Engineer: The target is phosphopantetheine adenylyltransferase.

Target sequence: MPIAMYPGSFDPVTRGHLDIIKRSSRMFDTLIVAVLNNSAKTPLFTVKEREEMLRECCKDIPNVKVMSFDGLTVNFAQQQHATVMVRGLRAVTDFENEIQLAHTNHALYPGIETVFLSTSLKWSYLSSTIVREAAHYNHDVSKFVTPNVEAALKKKIREGKV

Starting binder: RLFIFIDFEGPYIFLIIRLFNDEDLKKAKEIAKKFKDAKMELKEDKKGRRYAVIKFKDTPENMKKLGAVVAENSQ

In silico complex, binder last:
């Protein structure tokens, strides 16, 4: 079974992300959950905080490795000897739009295969942006994130950073 | 190479392969044979886009085979 990579910002990781991680981890020898260290946006959580939350969330999934990277995602995949890039998609209609991106990834790294996994319907609306917004307005986020992530969000609220 | 979408519904996995030509169809048929309980259907959307849909049970054995299929997918 091969090495696969699931890249993202994970700011913070959501139950939607974990659904994809759990399903992907069953297919591959190693799943690298790769946290993008990109300062183009102002993240709520540092890379270290995002890595720590992911490691706790995935502690019972032995073939998951949490890493961070900067620069081009396909270059990091090549560096880690990943041969599969995982992307989450909601519906097959999104798949046609994403085929173009898969062509680009293959052109940059011919050894990479992009696979698209569906998100379950109950997580189809869920994003880190929605979670951060709900937390900002003091809505209960426990249905969208795990307890450790919820605690981290509450800490950021107390610090006035959300 | 094949463009693969994997959909999960209840106890089943749907392996959806976009078909651009007859070689893609040949490869899709070969993939379906790797899964003992698999059933394959050909689908076409309103724009004439063709897909092979391979349905099989979500089992640990089938998930490992699926990972190998995805990783070995090439031009």
């Amino acid at each position: 079974m091969p090495i696969a990579m699931y890249p993202g910002s994970f700011d913070p990781v959501t139950r939607g992300h974990l659904d994809i991680i759990k399903r992907s981890s069953r297919m591959f020898d190693t799943l690298i959950v790769a946290v993008l260290n990109n300062s183009a946006k102002t993240p709520l959580f540092t890379v270290k905080e995002r890595e720590e939350m992911l490691r706790e969330c995935c502690k019972d999934i032995p073939n998951v490795k949490v890493m961070s990277f900067d620069g081009l995602t396909v270059n990091f995949a090549q560096q880690q000897h990943a041969t599969v890039m995982v992307r989450g998609l909601r519906a097959v209609t999104d798949f046609e739009n994403e085929i173009q991106l898969a062509h680009t990834n293959h052109a940059l790294y011919p050894g990479i295969e992009t696979v698209f996994l569906s998100t379950s319907l109950k997580w189809s609306y869920l994003s880190s942006t929605i979670v951060r917004e709900a937390a900002h307005y003091n809505h209960d986020v426990s249905k969208f994130v795990t307890p450790n992530v919820e605690a981290a969000l509450k800490k950021k609220i107390r610090e006035g950073k959300v | 190479r094949l463009f693969i979408f994997i959909d999960f519904e209840g106890p089943y996995i749907f392996l959806i392969i976009r078909l651009f030509n007859d070689e893609d169809l040949k490869k899709a048929k070969e993939i379906a044979k790797k899964f003992k309980d698999a059933k394959m259907e050909l689908k076409e959307d309103k724009k004439g886009r063709r897909y092979a849909v391979i349905k099989f049970k979500d089992t640990p054995e089938n998930m490992k085979k699926l990972g190998a299929v995805v990783a070995e997918n090439s031009q």

Analyst: All structures and binding effects here are computed predictions; none are measured.

Engineer: What would you expect from changing the binder's phenylalanine 5 to leucine, arginine 49 to methionine, methionine 63 to tryptophan and glycine 67 to tyrosine?

Analyst: Much weaker predicted binding, with no reliable pose. In the parent, Phe5 rests against target Phe95, Phe116 and Ser118, Arg49 against target Glu96, and Met63 against target Arg26 and Met27. Gly67 skims target Met27 and Phe28. The larger rings may crowd the interface, but no replacement can be singled out.

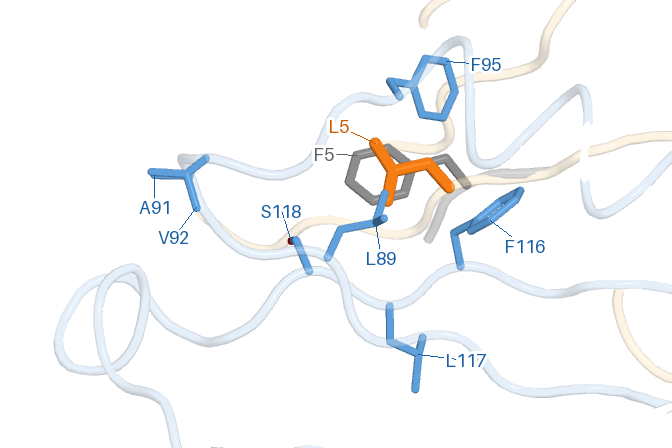
Phenylalanine 5 to leucine near target Phe95, Phe116 and Ser118, with the old side chain gray, the new one orange and target residues blue. Here and below, any dashes link polar atoms that lie close in one sampled model; the text goes by what most predictions agree on, which may be fewer bonds.

Engineer: Would arginine 1 to valine bind better or worse than the parent?

Analyst: About the same, by prediction, so the parent stays. Either residue leans on target His106 from the binder's tip, suggesting that this contact needs no charge.

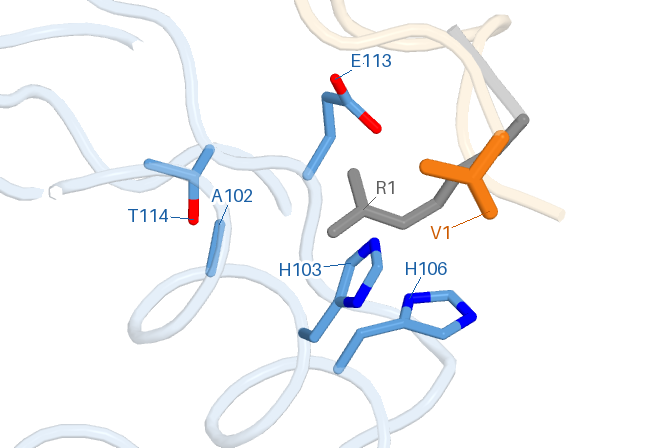
Arginine 1 to valine near target His106 and Glu113.

Engineer: Is lysine 64 to methionine better, worse or the same?

Analyst: Worse in the prediction. Both side chains only graze target Arg26 from the binder's second helix. Losing the charge may matter, but the contacts don't explain the drop.

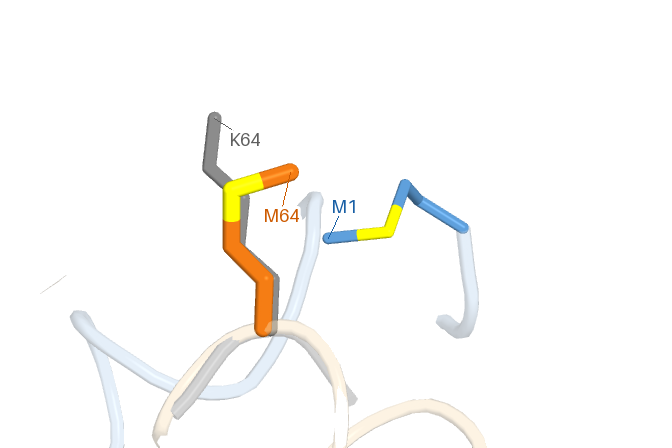
Lysine 64 to methionine, with target Met1.

Engineer: What should phenylalanine 8 to methionine, isoleucine 16 to leucine and lysine 64 to histidine do together?

Analyst: Probably weaken binding. On the binder's first strand, Phe8 lies against target Arg23 and Leu117, whereas methionine keeps only Arg23. Leu16 gains target Val92, and His64 makes no lasting contact. Losing the ring's broad surface is one possible cause.

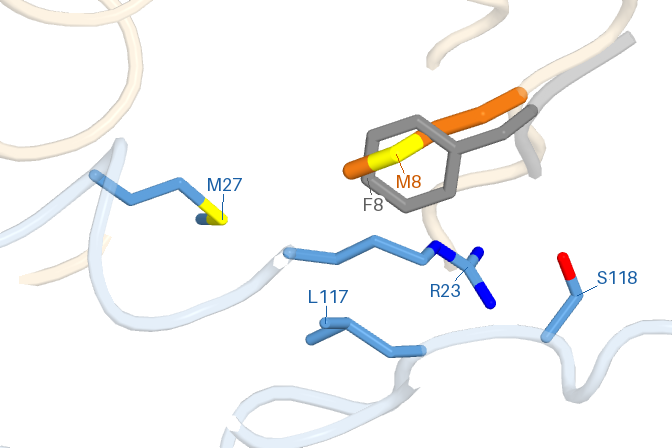
Phenylalanine 8 to methionine near target Arg23 and Leu117.

Engineer: How would phenylalanine 5 to lysine compare with the parent?

Analyst: It is predicted to bind better and becomes the parent. Lysine keeps target Phe95 and Phe116, and trades Ser118 for Leu89. Its flexible carbon chain plausibly fits along these hydrophobic residues while leaving its charged tip free to reach water.

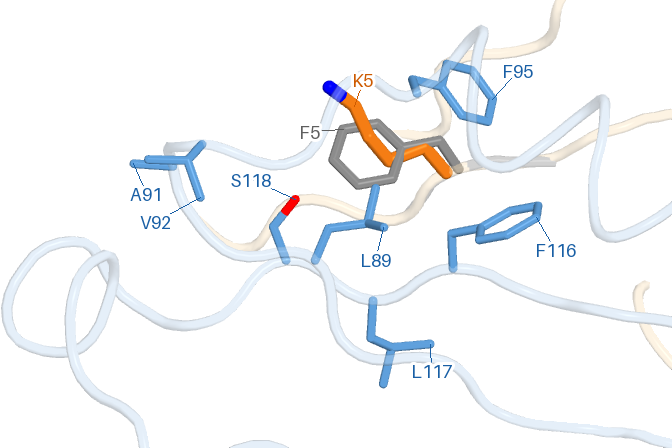
Phenylalanine 5 to lysine near target Leu89, Phe95 and Phe116.

Engineer: Is glycine 67 to proline better, worse or the same?

Analyst: Far worse, computationally, with no dependable pose. Gly67 lies within the second helix, just brushing target Pro2, Met27 and Phe28. Proline adds bulk and lacks the backbone hydrogen a helix needs, and either could disrupt the fit.

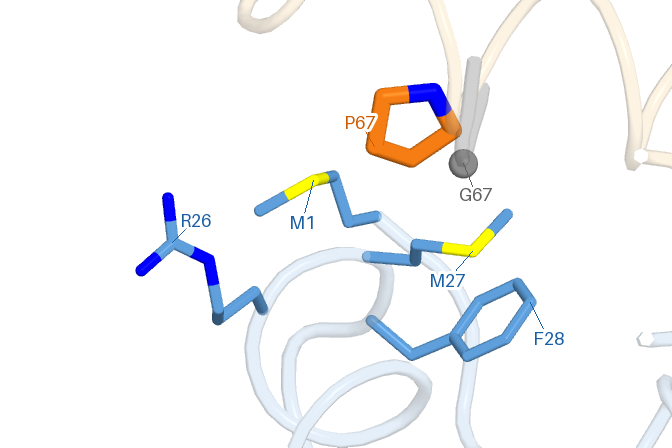
Glycine 67 to proline near target Met27 and Phe28.

Engineer: What do you expect from leucine 66 to phenylalanine?

Analyst: Much weaker predicted binding. The ring still meets target Met27, but binder Met63 loses that residue, binder Val70 loses target Val84, and binder Arg18 stops packing against target Glu96. The extra bulk probably shifts the helix.

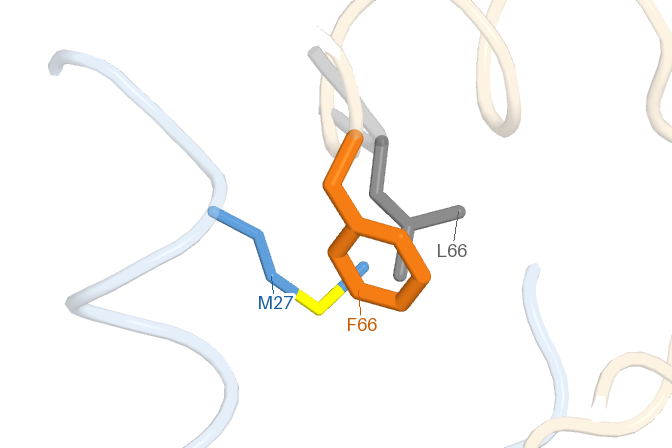
Leucine 66 to phenylalanine beside target Met27.

Engineer: Would arginine 1 to serine, isoleucine 4 to methionine and leucine 66 to isoleucine together bind better or worse?

Analyst: Better, by prediction, and all three carry forward. In the parent, Arg1 touches target His106, hydrogen-bonds to target Ile112's backbone and forms a salt bridge with target Glu113. Serine makes just a hydrogen bond to Glu113. Met4 preserves the backbone pairing with target Phe116, and Ile66 stays against target Met27. These contacts don't reveal the source of the gain.

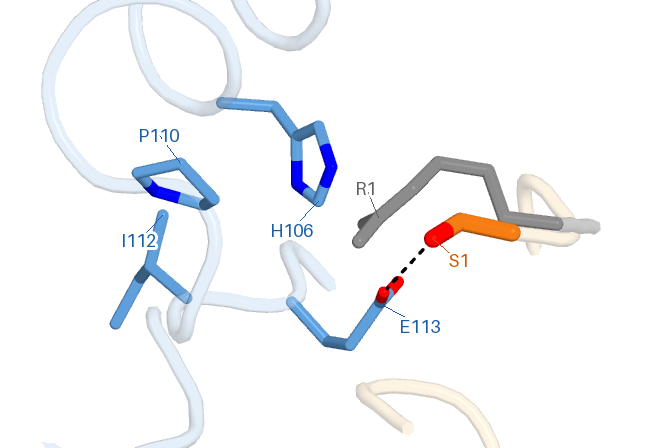
Arginine 1 to serine near target His106, Ile112 and Glu113.

Engineer: Is threonine 59 to glutamate better, worse or the same?

Analyst: It is modelled as worse. Thr59, in the loop before the second helix, grazes target Arg26, but glutamate finds no steady partner. A nearby opposite charge doesn't guarantee a salt bridge, and the decline has no clear explanation.

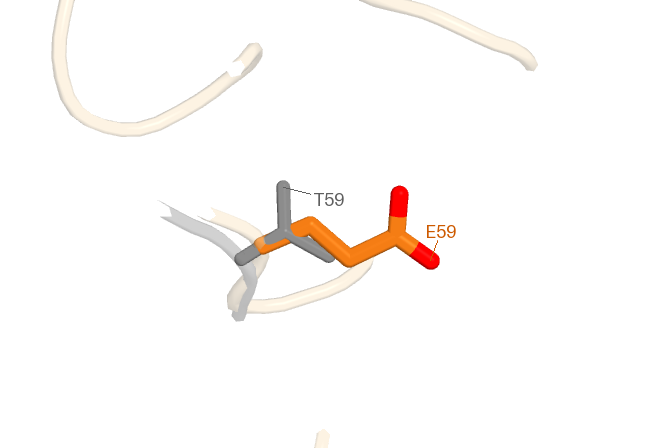
Threonine 59 to glutamate, with no target residue close enough to draw.

Engineer: What should glutamine 75 to asparagine do?

Analyst: Probably nothing to binding, so the parent stays. This terminal residue goes from skimming target His106 and Gly111 to skimming His106 and Glu113, apparently contributing little either way.

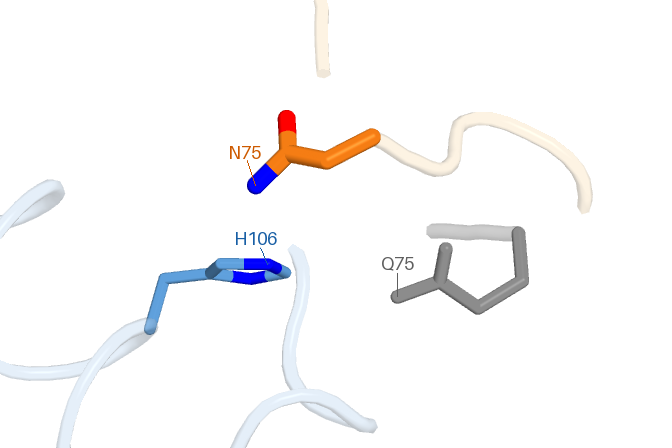
Glutamine 75 to asparagine near target His106, with the old binder laid onto the new pose.

Engineer: Would glycine 67 to valine bind better or worse?

Analyst: Far worse in the prediction, which yields no trustworthy pose. The space facing target Met27 and Phe28 seems too tight for a branched side chain, even one that suits their hydrophobic character.

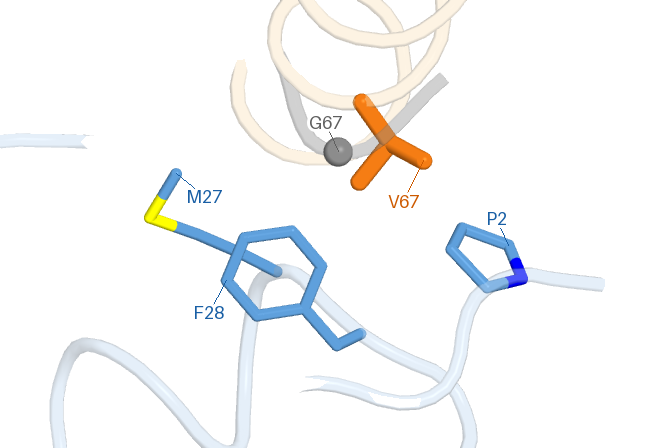
Glycine 67 to valine near target Pro2, Met27 and Phe28.

Engineer: And lysine 5 to arginine, lysine 64 to arginine and alanine 71 to leucine?

Analyst: Predicted binding is worse. Arg5 keeps lysine's partners and adds a hydrogen bond to target Ser118. However, Lys64 forms a salt bridge with target Asp29 in this parent, and arginine loses it. Ala71 nestles against target Pro2, which leucine only brushes. Either loss could be responsible.

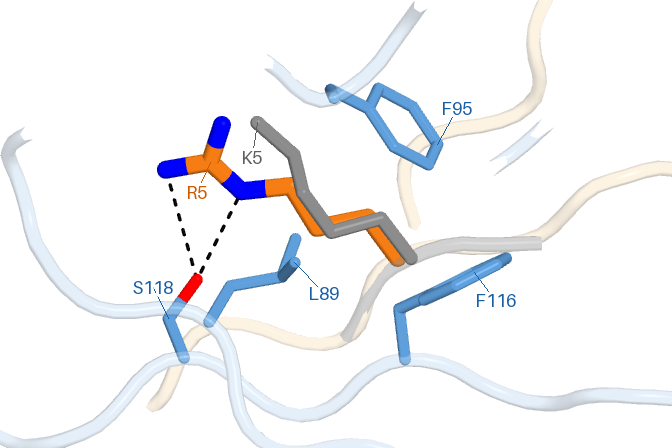
Lysine 5 to arginine near target Leu89, Phe95, Phe116 and Ser118.

Engineer: What would you expect from serine 74 to lysine?

Analyst: No real change in predicted binding, so it isn't kept. Serine, in the binder's tail, rests against target Glu113. Lysine only skims target Thr83, Gly111 and Glu113, forming no salt bridge.

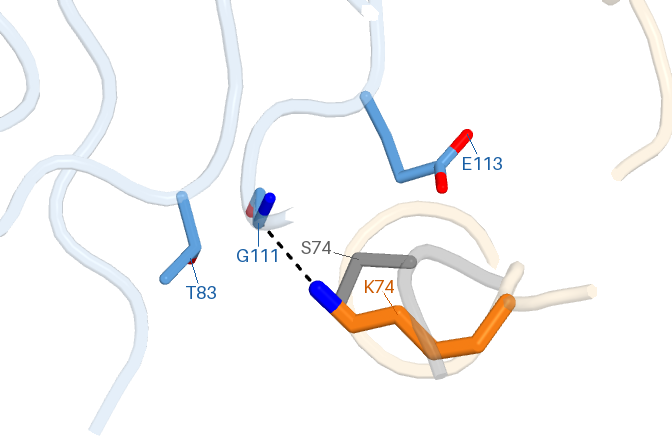
Serine 74 to lysine near target Thr83, Gly111 and Glu113.

Engineer: Would proline 60 to aspartate bind better or worse?

Analyst: Better, by prediction, making it the new parent. At the start of the second helix, proline hardly reaches target Arg26, whereas aspartate forms a salt bridge with it, the likely source of the gain. Binder Ser74 also gains a backbone hydrogen bond to target Glu113, while binder Ala71 loses target Pro2.

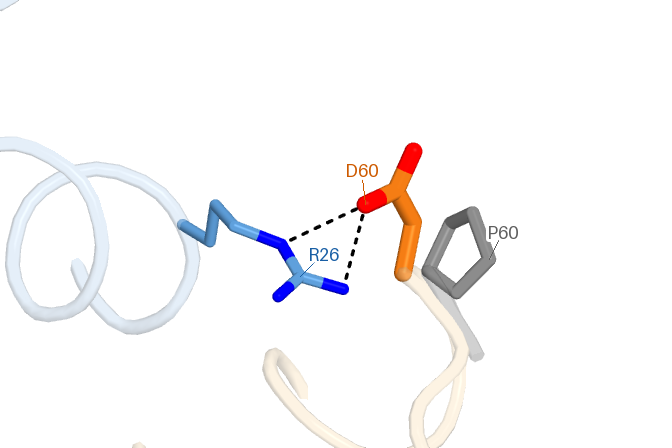
Proline 60 to aspartate beside target Arg26.

Engineer: Is aspartate 7 to glutamate better, worse or the same?

Analyst: The same in the prediction, and the parent stays. The longer side chain gives up a hydrogen bond to target Ser118 for a glancing contact, so that bond appears dispensable.

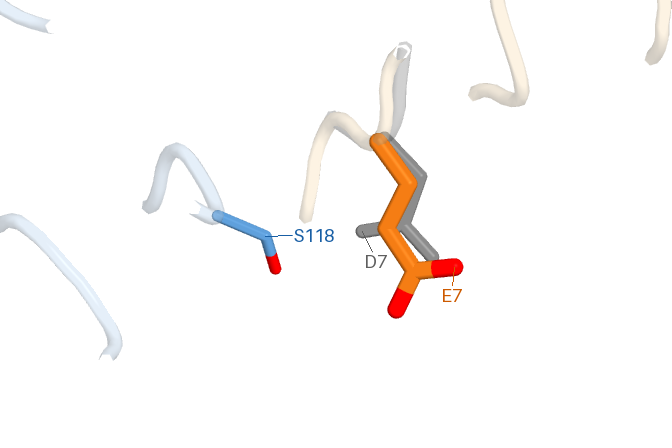
Aspartate 7 to glutamate beside target Ser118.

Engineer: What should glycine 67 to alanine do?

Analyst: Probably weaken binding. Alanine makes firmer contact with target Met27 and Phe28, but binder Met63 loses target Arg23, binder Lys64 loses its bridge to target Asp29, and binder Ser74 loses its backbone bond to target Glu113. Even a methyl group seems to displace the helix, consistent with the larger penalties for valine and proline.

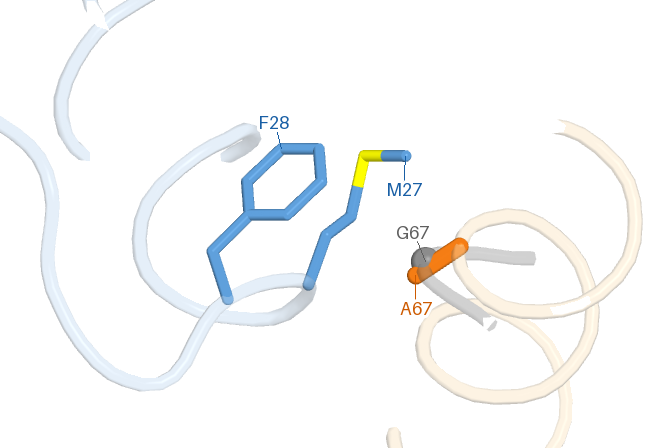
Glycine 67 to alanine near target Met27 and Phe28.

Engineer: How would isoleucine 6 to alanine, aspartate 7 to glutamate, phenylalanine 20 to tyrosine and serine 74 to histidine compare with the parent?

Analyst: They are predicted to bind better, and all are kept. Ala6 gives up isoleucine's packing against target Met27, Val115 and Leu117 but retains the backbone bonds to target Phe116 and Ser118. Glu7 rests on Ser118 without aspartate's hydrogen bond. Tyr20 newly grazes target Glu96 and Ile99, while His74 loses serine's backbone bond to target Glu113. Binder Asp58 gains a salt bridge with target Arg23. The binder may settle differently, but no single replacement can take the credit.

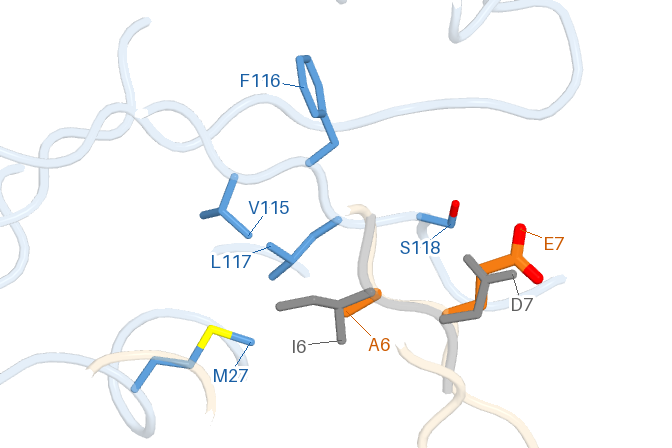
Isoleucine 6 to alanine and aspartate 7 to glutamate near target Met27, Val115, Phe116, Leu117 and Ser118.

Engineer: Which design is best overall?

Analyst: That one, which is predicted to bind far better than the start, with a confidently modelled interface.

Final binder: SLFMKAEFEGPYIFLIIRLYNDEDLKKAKEIAKKFKDAKMELKEDKKGRRYAVIKFKDTDENMKKIGAVVAENHQ

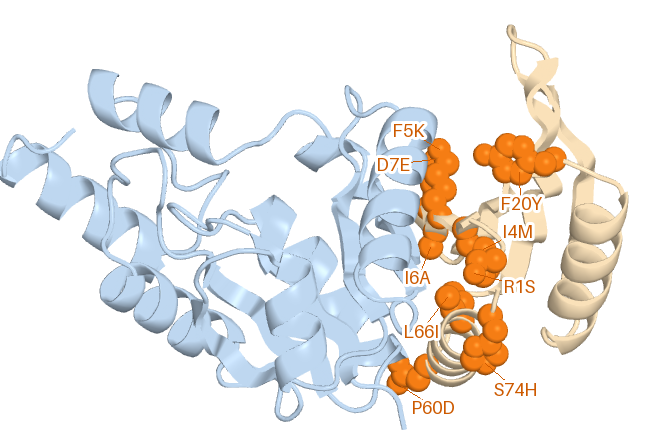
The final complex, with the target pale blue, the binder pale orange and side chains that differ from the start as orange spheres.

Engineer: What does this target want from a binder?

Analyst: The predictions favor a strand whose backbone, at binder positions 4 and 6, pairs with target Phe116 and Ser118. Lysine is preferred to phenylalanine at 5, against target Leu89, Phe95 and Phe116. Aromatic rings remain at 3, facing target Ile99, Ala102 and His103, and at 8, facing target Arg23 and Leu117. Binder Arg18 and Tyr51 supply a salt bridge and a hydrogen bond to target Glu96.

Along the helix, they favor glycine at 67 and moderately sized hydrophobic residues: binder Met63 and Ile66 against target Met27, and binder Val70 against target Val84 and Val115. Charges should reach their partners, as binder Asp58 does with target Arg23 and Arg26, binder Asp60 with Arg26, and binder Lys64 with target Asp29.

The binder's ends appear tolerant. The predictions argue against phenylalanine at 66, glutamate at 59, methionine at 64 and added bulk at 67.